# Shaping an antibody against a DNA repair domain

A glutamate on a helix lies where this antibody's heavy and light chains meet their target, the DNA binding domain of 6-O-methylguanine DNA methyltransferase from Planctomycetota. All structures and effects here come from a prediction model, and real binding may differ.

Target: MLTEFQLKMENAVLGLRPGEVVSFGDIAAAAGRPAAARAAGRMLSQSMDTLPWWRVVYSDGQLPPCNPSVQAERLAEEGVQLAAFRVVRSPLGRFKK

Starting antibody Fv: VH: QVQLQESGPGLVKPSETLSLTCTVSGFSVSDSFLHWVRQAPGKGLEWLGVIREGMPPDYNTPFTSRLTISVDTSKNQFSLKLSSVTAADTAVYYCARLGKEGLAHWGQGTLVTVSS VL: EIVLTQSPDFQSVTPKEKVTITCRASQSVGDALHWYQQKPDQSPKLLIKHATTLLSGIPSRFSGSGSGTDFTLTINSLEAEDAATYYCQQSQNSPRTFGQGTKLEIK

Here is the predicted structure of the unmutated complex.
Amino acid sequence: MLTEFQLKMENAVLGLRPGEVVSFGDIAAAAGRPAAARAAGRMLSQSMDTLPWWRVVYSDGQLPPCNPSVQAERLAEEGVQLAAFRVVRSPLGRFKK
Amino acid sequence: QVQLQESGPGLVKPSETLSLTCTVSGFSVSDSFLHWVRQAPGKGLEWLGVIREGMPPDYNTPFTSRLTISVDTSKNQFSLKLSSVTAADTAVYYCARLGKEGLAHWGQGTLVTVSS
Amino acid sequence: EIVLTQSPDFQSVTPKEKVTITCRASQSVGDALHWYQQKPDQSPKLLIKHATTLLSGIPSRFSGSGSGTDFTLTINSLEAEDAATYYCQQSQNSPRTFGQGTKLEIK
């Protein structure tokens, strides 16, 4: 059922650790198709019960509009700093530093 | 060290507004997700909503038209207002803080009775 | 809205025995399921977060398991102070919701 690309994206998300925040584009790039950020978003929306979906945000740190208070709380539990609904700093990943 | 304490009138008349304040110490309200939860006598827990400074509050669906949760960073407090109350709003009201340890810090609760 | 259904509603248990309490979610909540203990006239106390993570200071006789829709709280060797009402709570979706509670008594 899943393509090789979709499996690679799932594995990339499963590998994220607490406090590691990346973008949808980062997931698509890790799976070999850096221009396919929308595909990463579709994959996550279908797999929210099995993947650490809260660790993936837009490239500028903005949280997706679906249930952002839930995502923000989960990130805060992992030591991620937020301003409004935007990741400012995370221990690991794209927003470290 | 971390403490939360609810305060406000224990008796509210039907159709009026229930107003509570949570005063906190050991942390800043601006750094935390702050929840309100209530429990009718002899009943289970009911989540009301959550706020963090700089974010729109998130309210439980049946309360969206009557509930206001707000933060006062200068007083290190956050508050709850519930308008148009009825006897069904009689409950113990708790404030709680979510941090790295989860939703682990709770006030002692305050009973609010809605009665003529 | 996600409904959490606990089982049993009530249980009377002999000290030192193993107790299990279940929580079933009406749709998957991943691992975003938490367990609380509440004693009479007290606020809820968080025991376990994210299905399996025991909070600091909670005795090791408490454990949690499960994911998705079926979750269990286990007390390996019940002690008298464990008499309380236990609630599960999900935070996968807004609104956050609680189970109806399980009251635990000591024989």
């Amino acid at each position: 059922m899943l393509t090789e690309f979709q499996l690679k994206m799932e594995n990339a998300v499963l590998g994220l650790r607490p406090g590691e925040v990346v973008s949808f584009g980062d997931i698509a790039a890790a799976a070999g198709r850096p221009a396919a950020a929308r595909a990463a978003g579709r994959m996550l929306s279908q797999s929210m019960d099995t993947l650490p979906w809260w660790r993936v945000v837009y490239s500028d740190g903005q949280l997706p509009p679906c249930n952002p208070s839930v995502q923000a709380e989960r990130l805060a539990e992992e030591g991620v700093q937020l301003a409004a609904f935007r990741v400012v700093r995370s221990p690991l990943g794209r927003f470290k530093k | 060290q971390v403490q939360l304490q609810e305060s406000g009138p224990g008796l509210v008349k039907p159709s009026e507004t229930l107003s509570l304040t949570c005063t906190v110490s050991g942390f800043s309200v601006s750094d935390s997700f702050l929840h309100w939860v209530r429990q009718a006598p002899g009943k289970g827990l009911e989540w009301l909503g959550v706020i963090r400074e700089g974010m729109p509050p998130d309210y439980n669906t049946p309360f969206t038209s009557r509930l206001t949760i707000s933060v006062d960073t200068s007083k290190n407090q956050f508050s709850l207002k519930l308008s148009s109350v009825t006897a069904a709003d009689t409950a113990v009201y708790y404030c709680a803080r979510l941090g790295k340890e989860g939703l682990a810090h709770w006030g002692q609760g305050t009973l609010v009775t809605v009665s003529s | 809205e996600i409904v959490l259904t606990q089982s049993p509603d009530f249980q009377s248990v002999t000290p030192k025995e193993k107790v299990t309490i279940t929580c079933r979610a009406s749709q998957s909540v991943g691992d975003a399921l938490h367990w609380y203990q509440q004693k009479p006239d007290q606020s809820p106390k968080l025991l376990i977060k994210h299905a399996t993570t025991l909070l600091s200071g909670i005795p090791s006789r408490f454990s949690g398991s499960g994911s998705g829709t079926d979750f269990t709280l286990t007390i390996n060797s019940l002690e008298a102070e464990d008499a309380a009402t236990y609630y599960c709570q999900q935070s996968q979706n807004s609104p956050r919701t609680f189970g109806q509670g399980t009251k635990l008594e000591i024989k």

HC and LC mark the antibody's heavy and light chains, each numbered sequentially, and residues without a chain label belong to the target. At the start, that glutamate, Glu73, forms a hydrogen bond with HC His35 and a salt bridge with LC Arg96, while HC Phe33 and HC Leu98 rest against it.

## LC H50Y

Does LC H50Y improve or worsen predicted binding? It improves it.

In CDR-L2, LC His50 hydrogen-bonds to Arg74 and Glu77. Tyrosine keeps the bond to Glu77 and lies against both residues, so its larger ring probably covers this part of the helix better. Elsewhere, the backbone of LC Ser94 gains a hydrogen bond to Asn67. The substitution is carried forward.

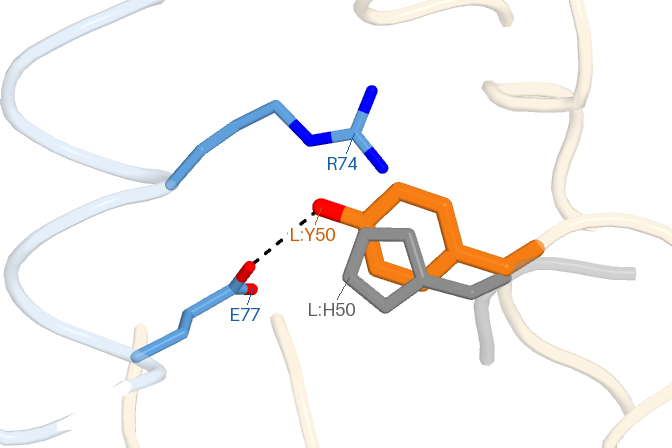
LC H50Y is shown with the old side chain in gray, the new one in orange, and target residues Arg74 and Glu77 in blue. Here and below, any dashes link polar atoms that lie close in one sampled model; the text counts only contacts that most of the models share.

## HC L98H

Would HC L98H count as affinity maturation in the model? Yes, predicted affinity rises.

HC Leu98, in CDR-H3, sits against Glu73 and Glu77 but cannot bond to either carboxylate. Histidine preserves that packing and adds a hydrogen bond to Glu77, which likely suits the acidic patch. HC Met55 also picks up contact with Ala72. This becomes the best design so far.

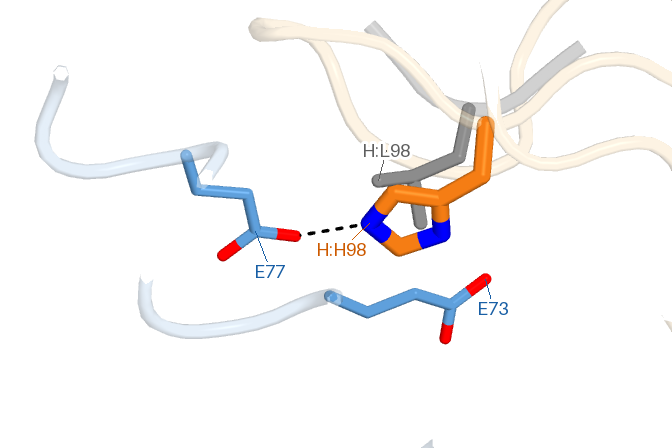
HC L98H is shown with target residues Glu73 and Glu77.

## HC M55S/LC S28R/LC S91D

Does predicted binding survive HC M55S/LC S28R/LC S91D intact? Yes, and it improves.

In CDR-H2, HC Ser55 keeps methionine's contact with Phe85 but gives up Ala72 and Ala84. In CDR-L1, LC Arg28 turns serine's hydrogen bond with Asp49 into a salt bridge. In CDR-L3, LC Ser91 only grazes Val70, and its replacement puts a negative charge near Glu73, which would normally be unfavorable. This step cannot separate their effects, and all three are kept.

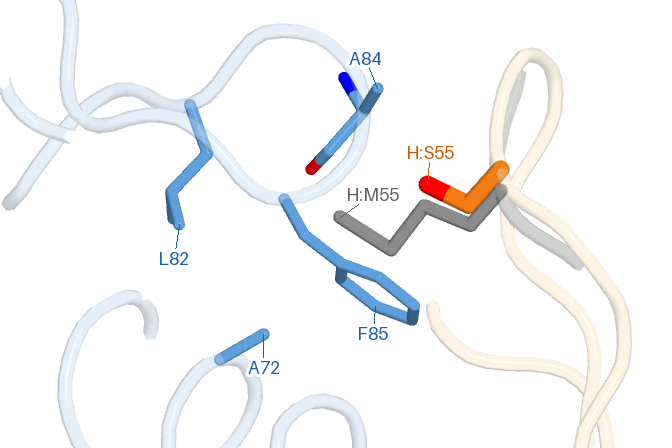
HC M55S is shown with target residues Ala72, Leu82, Ala84 and Phe85.

## LC R28K

How does predicted affinity change with LC R28K? It holds steady.

Like arginine, lysine lies against Asp49 and forms a salt bridge with it, so the two appear interchangeable here. The best design so far keeps arginine.

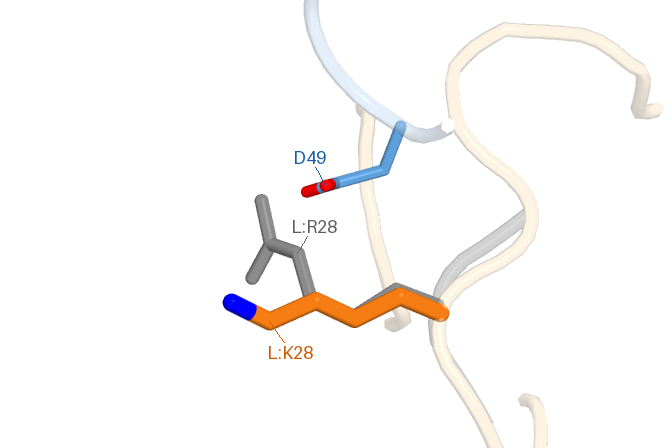
LC R28K is shown with target residue Asp49.

## LC A32V

Does LC A32V weaken or strengthen modelled binding? It weakens it greatly.

Both alanine and valine at this CDR-L1 position merely brush Arg74, so the local contacts do not explain the drop. Farther away, HC Phe33 leaves Ala76, HC Asp58 stops packing against Ser69, and Asn67 trades a hydrogen bond with LC Asn93 for one with the LC Gln92 backbone. The branched side chain may nudge neighboring loops out of place. Alanine stays.

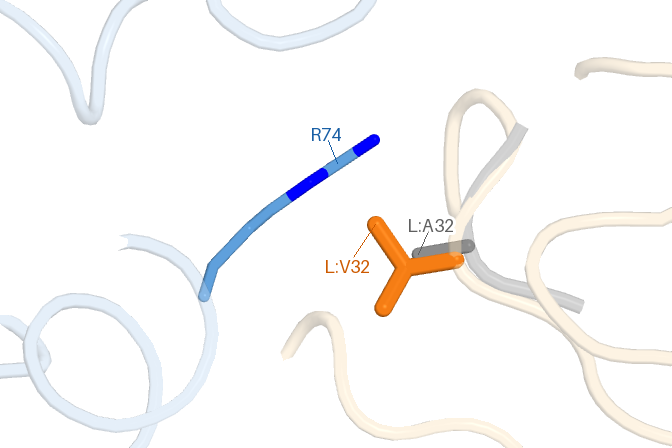
LC A32V is shown with target residue Arg74.

## HC H98R

Would you expect HC H98R to loosen the antibody's hold? No, the predicted hold is about the same.

Arginine forms salt bridges with Glu73 and Glu77 but loses histidine's packing against Glu77. The added attraction may be offset by that loss or by the cost of burying a charge. Histidine is retained.

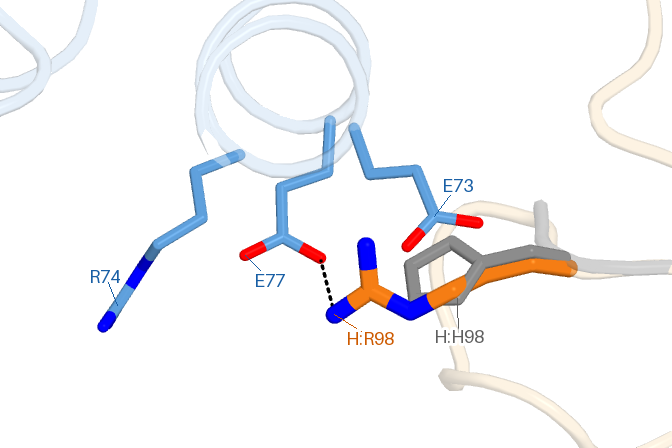
HC H98R is shown with target residues Glu73, Arg74 and Glu77.

## LC S94G

Can you tell whether LC S94G improves or worsens predicted binding? It worsens it.

This CDR-L3 position bonds to Asn67 through its backbone, as glycine still does. However, HC Asp58 and LC Arg96 no longer pack against Ser69, and LC Arg96 loses its bond to that residue's backbone. Glycine's flexibility plausibly unsettles the loop, and the substitution is dropped.

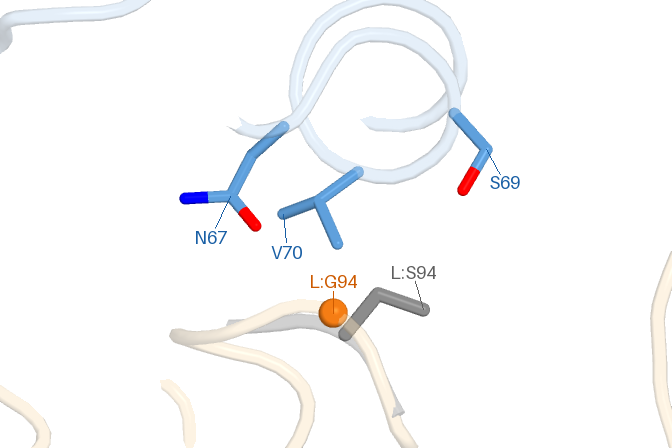
LC S94G is shown with target residues Asn67, Ser69 and Val70.

## LC S94T

Would LC S94T be expected to mature affinity? No, computed affinity stays flat.

Threonine keeps the backbone bond to Asn67 and leaves the surrounding contacts alone. Unlike glycine, it may restrain the loop much as serine does. Serine remains.

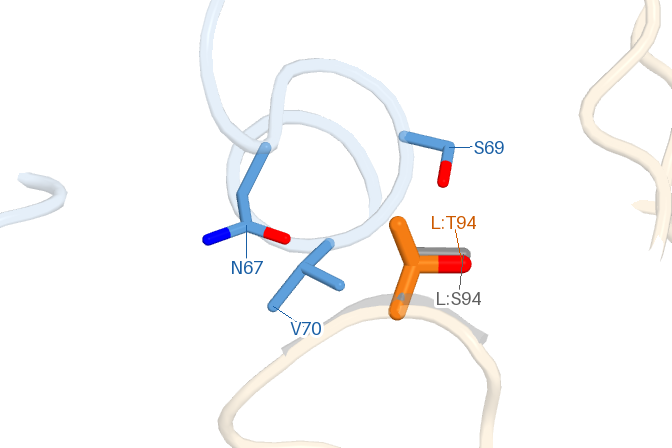
LC S94T is shown with target residues Asn67, Ser69 and Val70.

## LC D91V

Does modelled binding survive LC D91V? Yes, essentially unchanged.

Valine removes the negative charge beside Glu73 and only skims Val70, while HC Phe33 loses contact with Ala76. The aspartate therefore seems neither essential nor very costly. It stays in the best design so far.

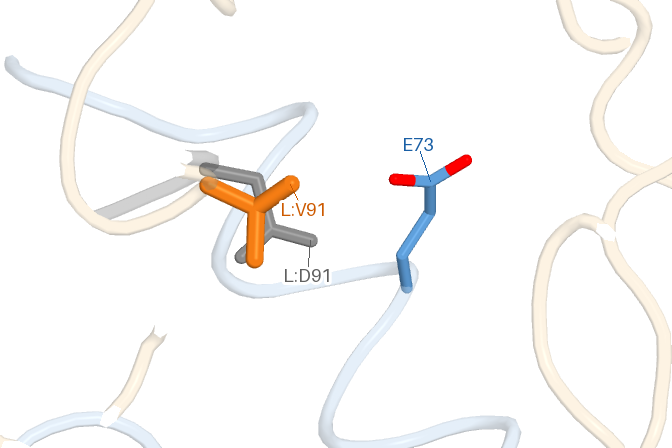
LC D91V is shown with target residue Glu73.

## HC S55F/LC Y50H/LC N93S

What happens to predicted affinity with HC S55F/LC Y50H/LC N93S? It falls.

HC Phe55 spreads along Leu82 through Phe85, where serine reaches only Phe85. Meanwhile, LC His50 bonds to Arg74 but lacks tyrosine's contacts with Glu77, and LC Ser93 in CDR-L3 loses asparagine's hydrogen bond to Asn67. HC Phe33 also slips off Ala76. Undoing the earlier tyrosine gain probably contributes, though no substitution can be singled out. None is kept.

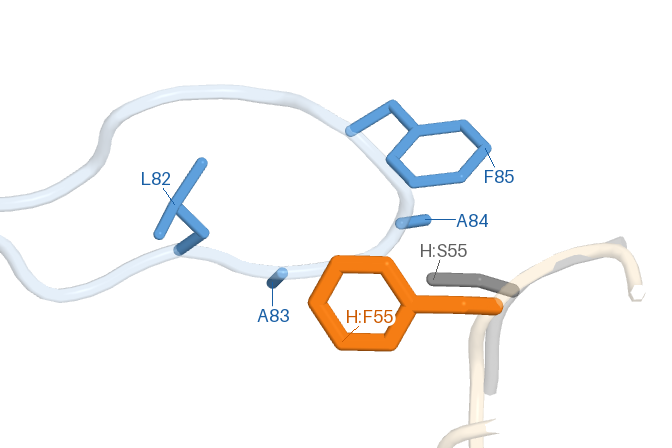
HC S55F is shown with target residues Leu82, Ala83, Ala84 and Phe85.

## HC F33L

Does HC F33L weaken or strengthen predicted binding? Neither, as it stays about level.

In CDR-H1, phenylalanine covers Ala72, Glu73 and Ala76, whereas leucine covers Ser69, Ala72 and Glu73. HC Arg52 gains bonds to the backbone of Leu82 and Ala84, while HC Pro56, HC Asp58 and LC Arg96 lose some packing. Another hydrophobic side chain can apparently serve, with some rearrangement. Phenylalanine stays.

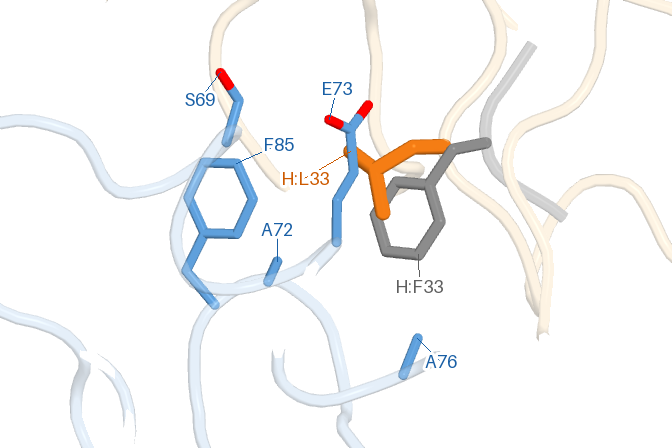
HC F33L is shown with target residues Ser69, Ala72, Glu73, Ala76 and Phe85.

## LC R28L

Would you expect LC R28L to loosen the hold on the target? No, the modelled hold is much the same.

Leucine still rests against Asp49 but cannot form the salt bridge, and HC Arg52 gains a bond to the Leu82 backbone. The charge pair thus looks dispensable, which cautions against crediting it for the earlier combined gain. Arginine remains.

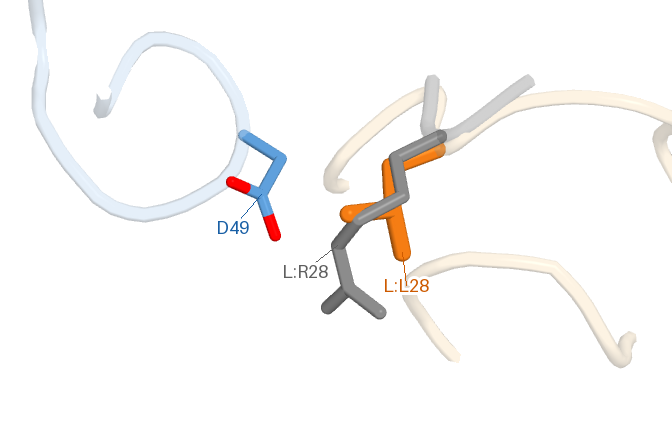
LC R28L is shown with target residue Asp49.

## HC H98R/LC S94D/LC R96K

Does HC H98R/LC S94D/LC R96K improve or worsen computed binding? It makes it far worse.

HC Arg98 again pairs with Glu73 and Glu77, a change that is neutral alone. LC Asp94 keeps the backbone bond to Asn67 and adds contacts with Ser69 and Val70. In CDR-L3, LC Lys96 retains the Glu73 salt bridge but loses arginine's hydrogen bonds to Ser69 and its packing against Ser69 and Val70.

Lysine's amine probably cannot replace the network made by arginine's broad guanidinium group, although the new aspartate or the combination could also be responsible. The set is discarded.

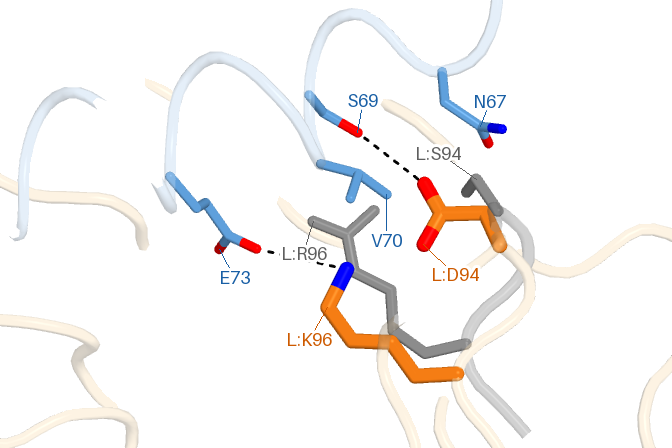
LC R96K/LC S94D is shown with target residues Asn67, Ser69, Val70 and Glu73.

## HC G54Y/HC D58S/LC R96N

Would HC G54Y/HC D58S/LC R96N mature predicted affinity? No, it erodes it severely.

In the best design so far, CDR-H2 places HC Gly54 lightly against Ala84 and HC Asp58 in a hydrogen bond with Ser69, while LC Arg96 engages Ser69, Val70 and Glu73. The variant cannot be placed reliably, so its contacts are unknown. Shortening the partners of Ser69 may remove an anchor, or tyrosine may not fit where glycine does. None of these substitutions is kept.

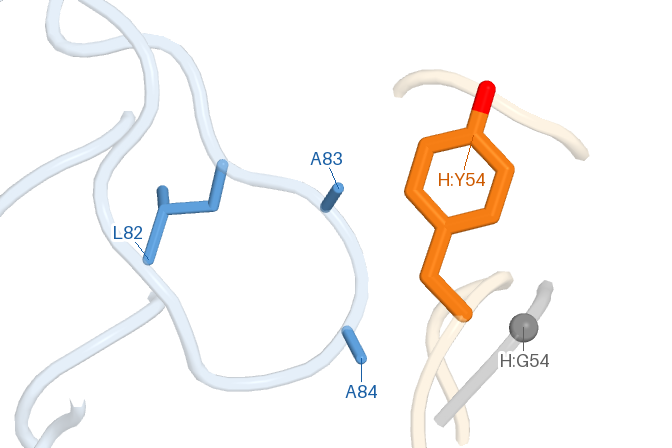
HC G54Y is laid onto the earlier design's pose beside target residues Leu82, Ala83 and Ala84.

## HC F33E

Does predicted binding survive HC F33E intact? No, it weakens sharply.

Phenylalanine lies across Ala72, Glu73 and Ala76, but with glutamate the model finds no trustworthy arrangement. A carboxylate would likely be repelled by Glu73 and poorly solvated against the alanines, problems that leucine avoids. Phenylalanine is retained.

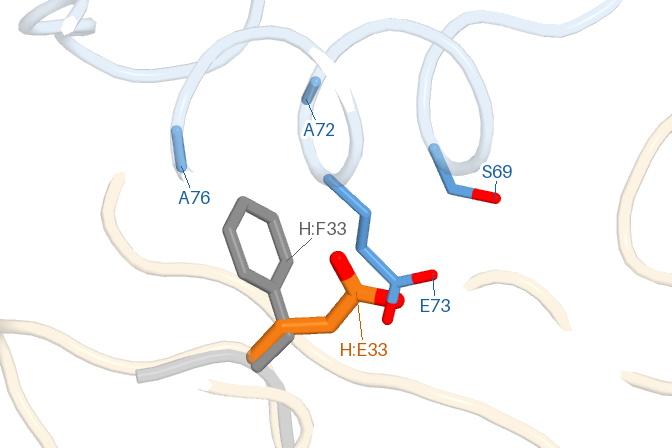
HC F33E is laid onto the earlier design's pose beside target residues Ser69, Ala72, Glu73 and Ala76.

## What this target wants

The best design overall carries HC M55S/L98H and LC S28R/H50Y/S91D. It is predicted to bind far better than the starting antibody, with a confidently modelled interface.

Final design: VH: QVQLQESGPGLVKPSETLSLTCTVSGFSVSDSFLHWVRQAPGKGLEWLGVIREGSPPDYNTPFTSRLTISVDTSKNQFSLKLSSVTAADTAVYYCARHGKEGLAHWGQGTLVTVSS VL: EIVLTQSPDFQSVTPKEKVTITCRASQRVGDALHWYQQKPDQSPKLLIKYATTLLSGIPSRFSGSGSGTDFTLTINSLEAEDAATYYCQQDQNSPRTFGQGTKLEIK

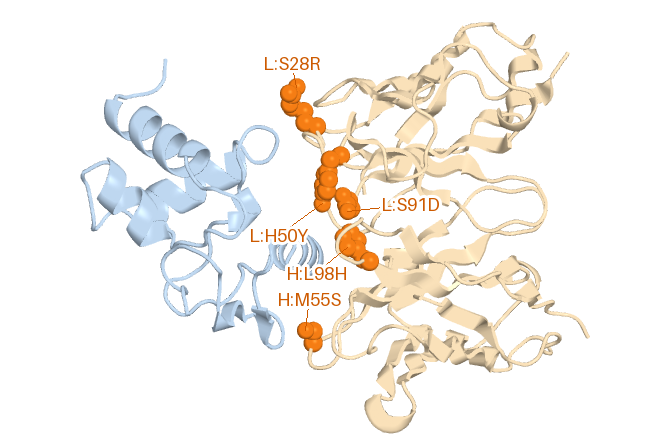
The whole final complex is shown with the target in pale blue, the antibody in pale orange, and side chains that differ from the start as orange spheres.

The predictions favor a binder built around Glu73, with a hydrophobic side chain at HC 33, a hydrogen bond from HC His35, and LC Arg96 linking Glu73 to Ser69 alongside HC Asp58. The case for LC Arg96 and HC Asp58 rests on combined substitutions, and that for HC His35 on contacts alone. Near Glu77, they favor side chains that both pack and bond: tyrosine at LC 50, and histidine or arginine at HC 98.

LC 28 and LC 91 accept both the charged and the hydrophobic residues tried, and LC 94 takes serine or threonine. The predictions argue against an acid at HC 33, valine in place of LC Ala32, glycine at LC 94, and combinations that strip the hydrogen bonds between LC Arg96 and Ser69.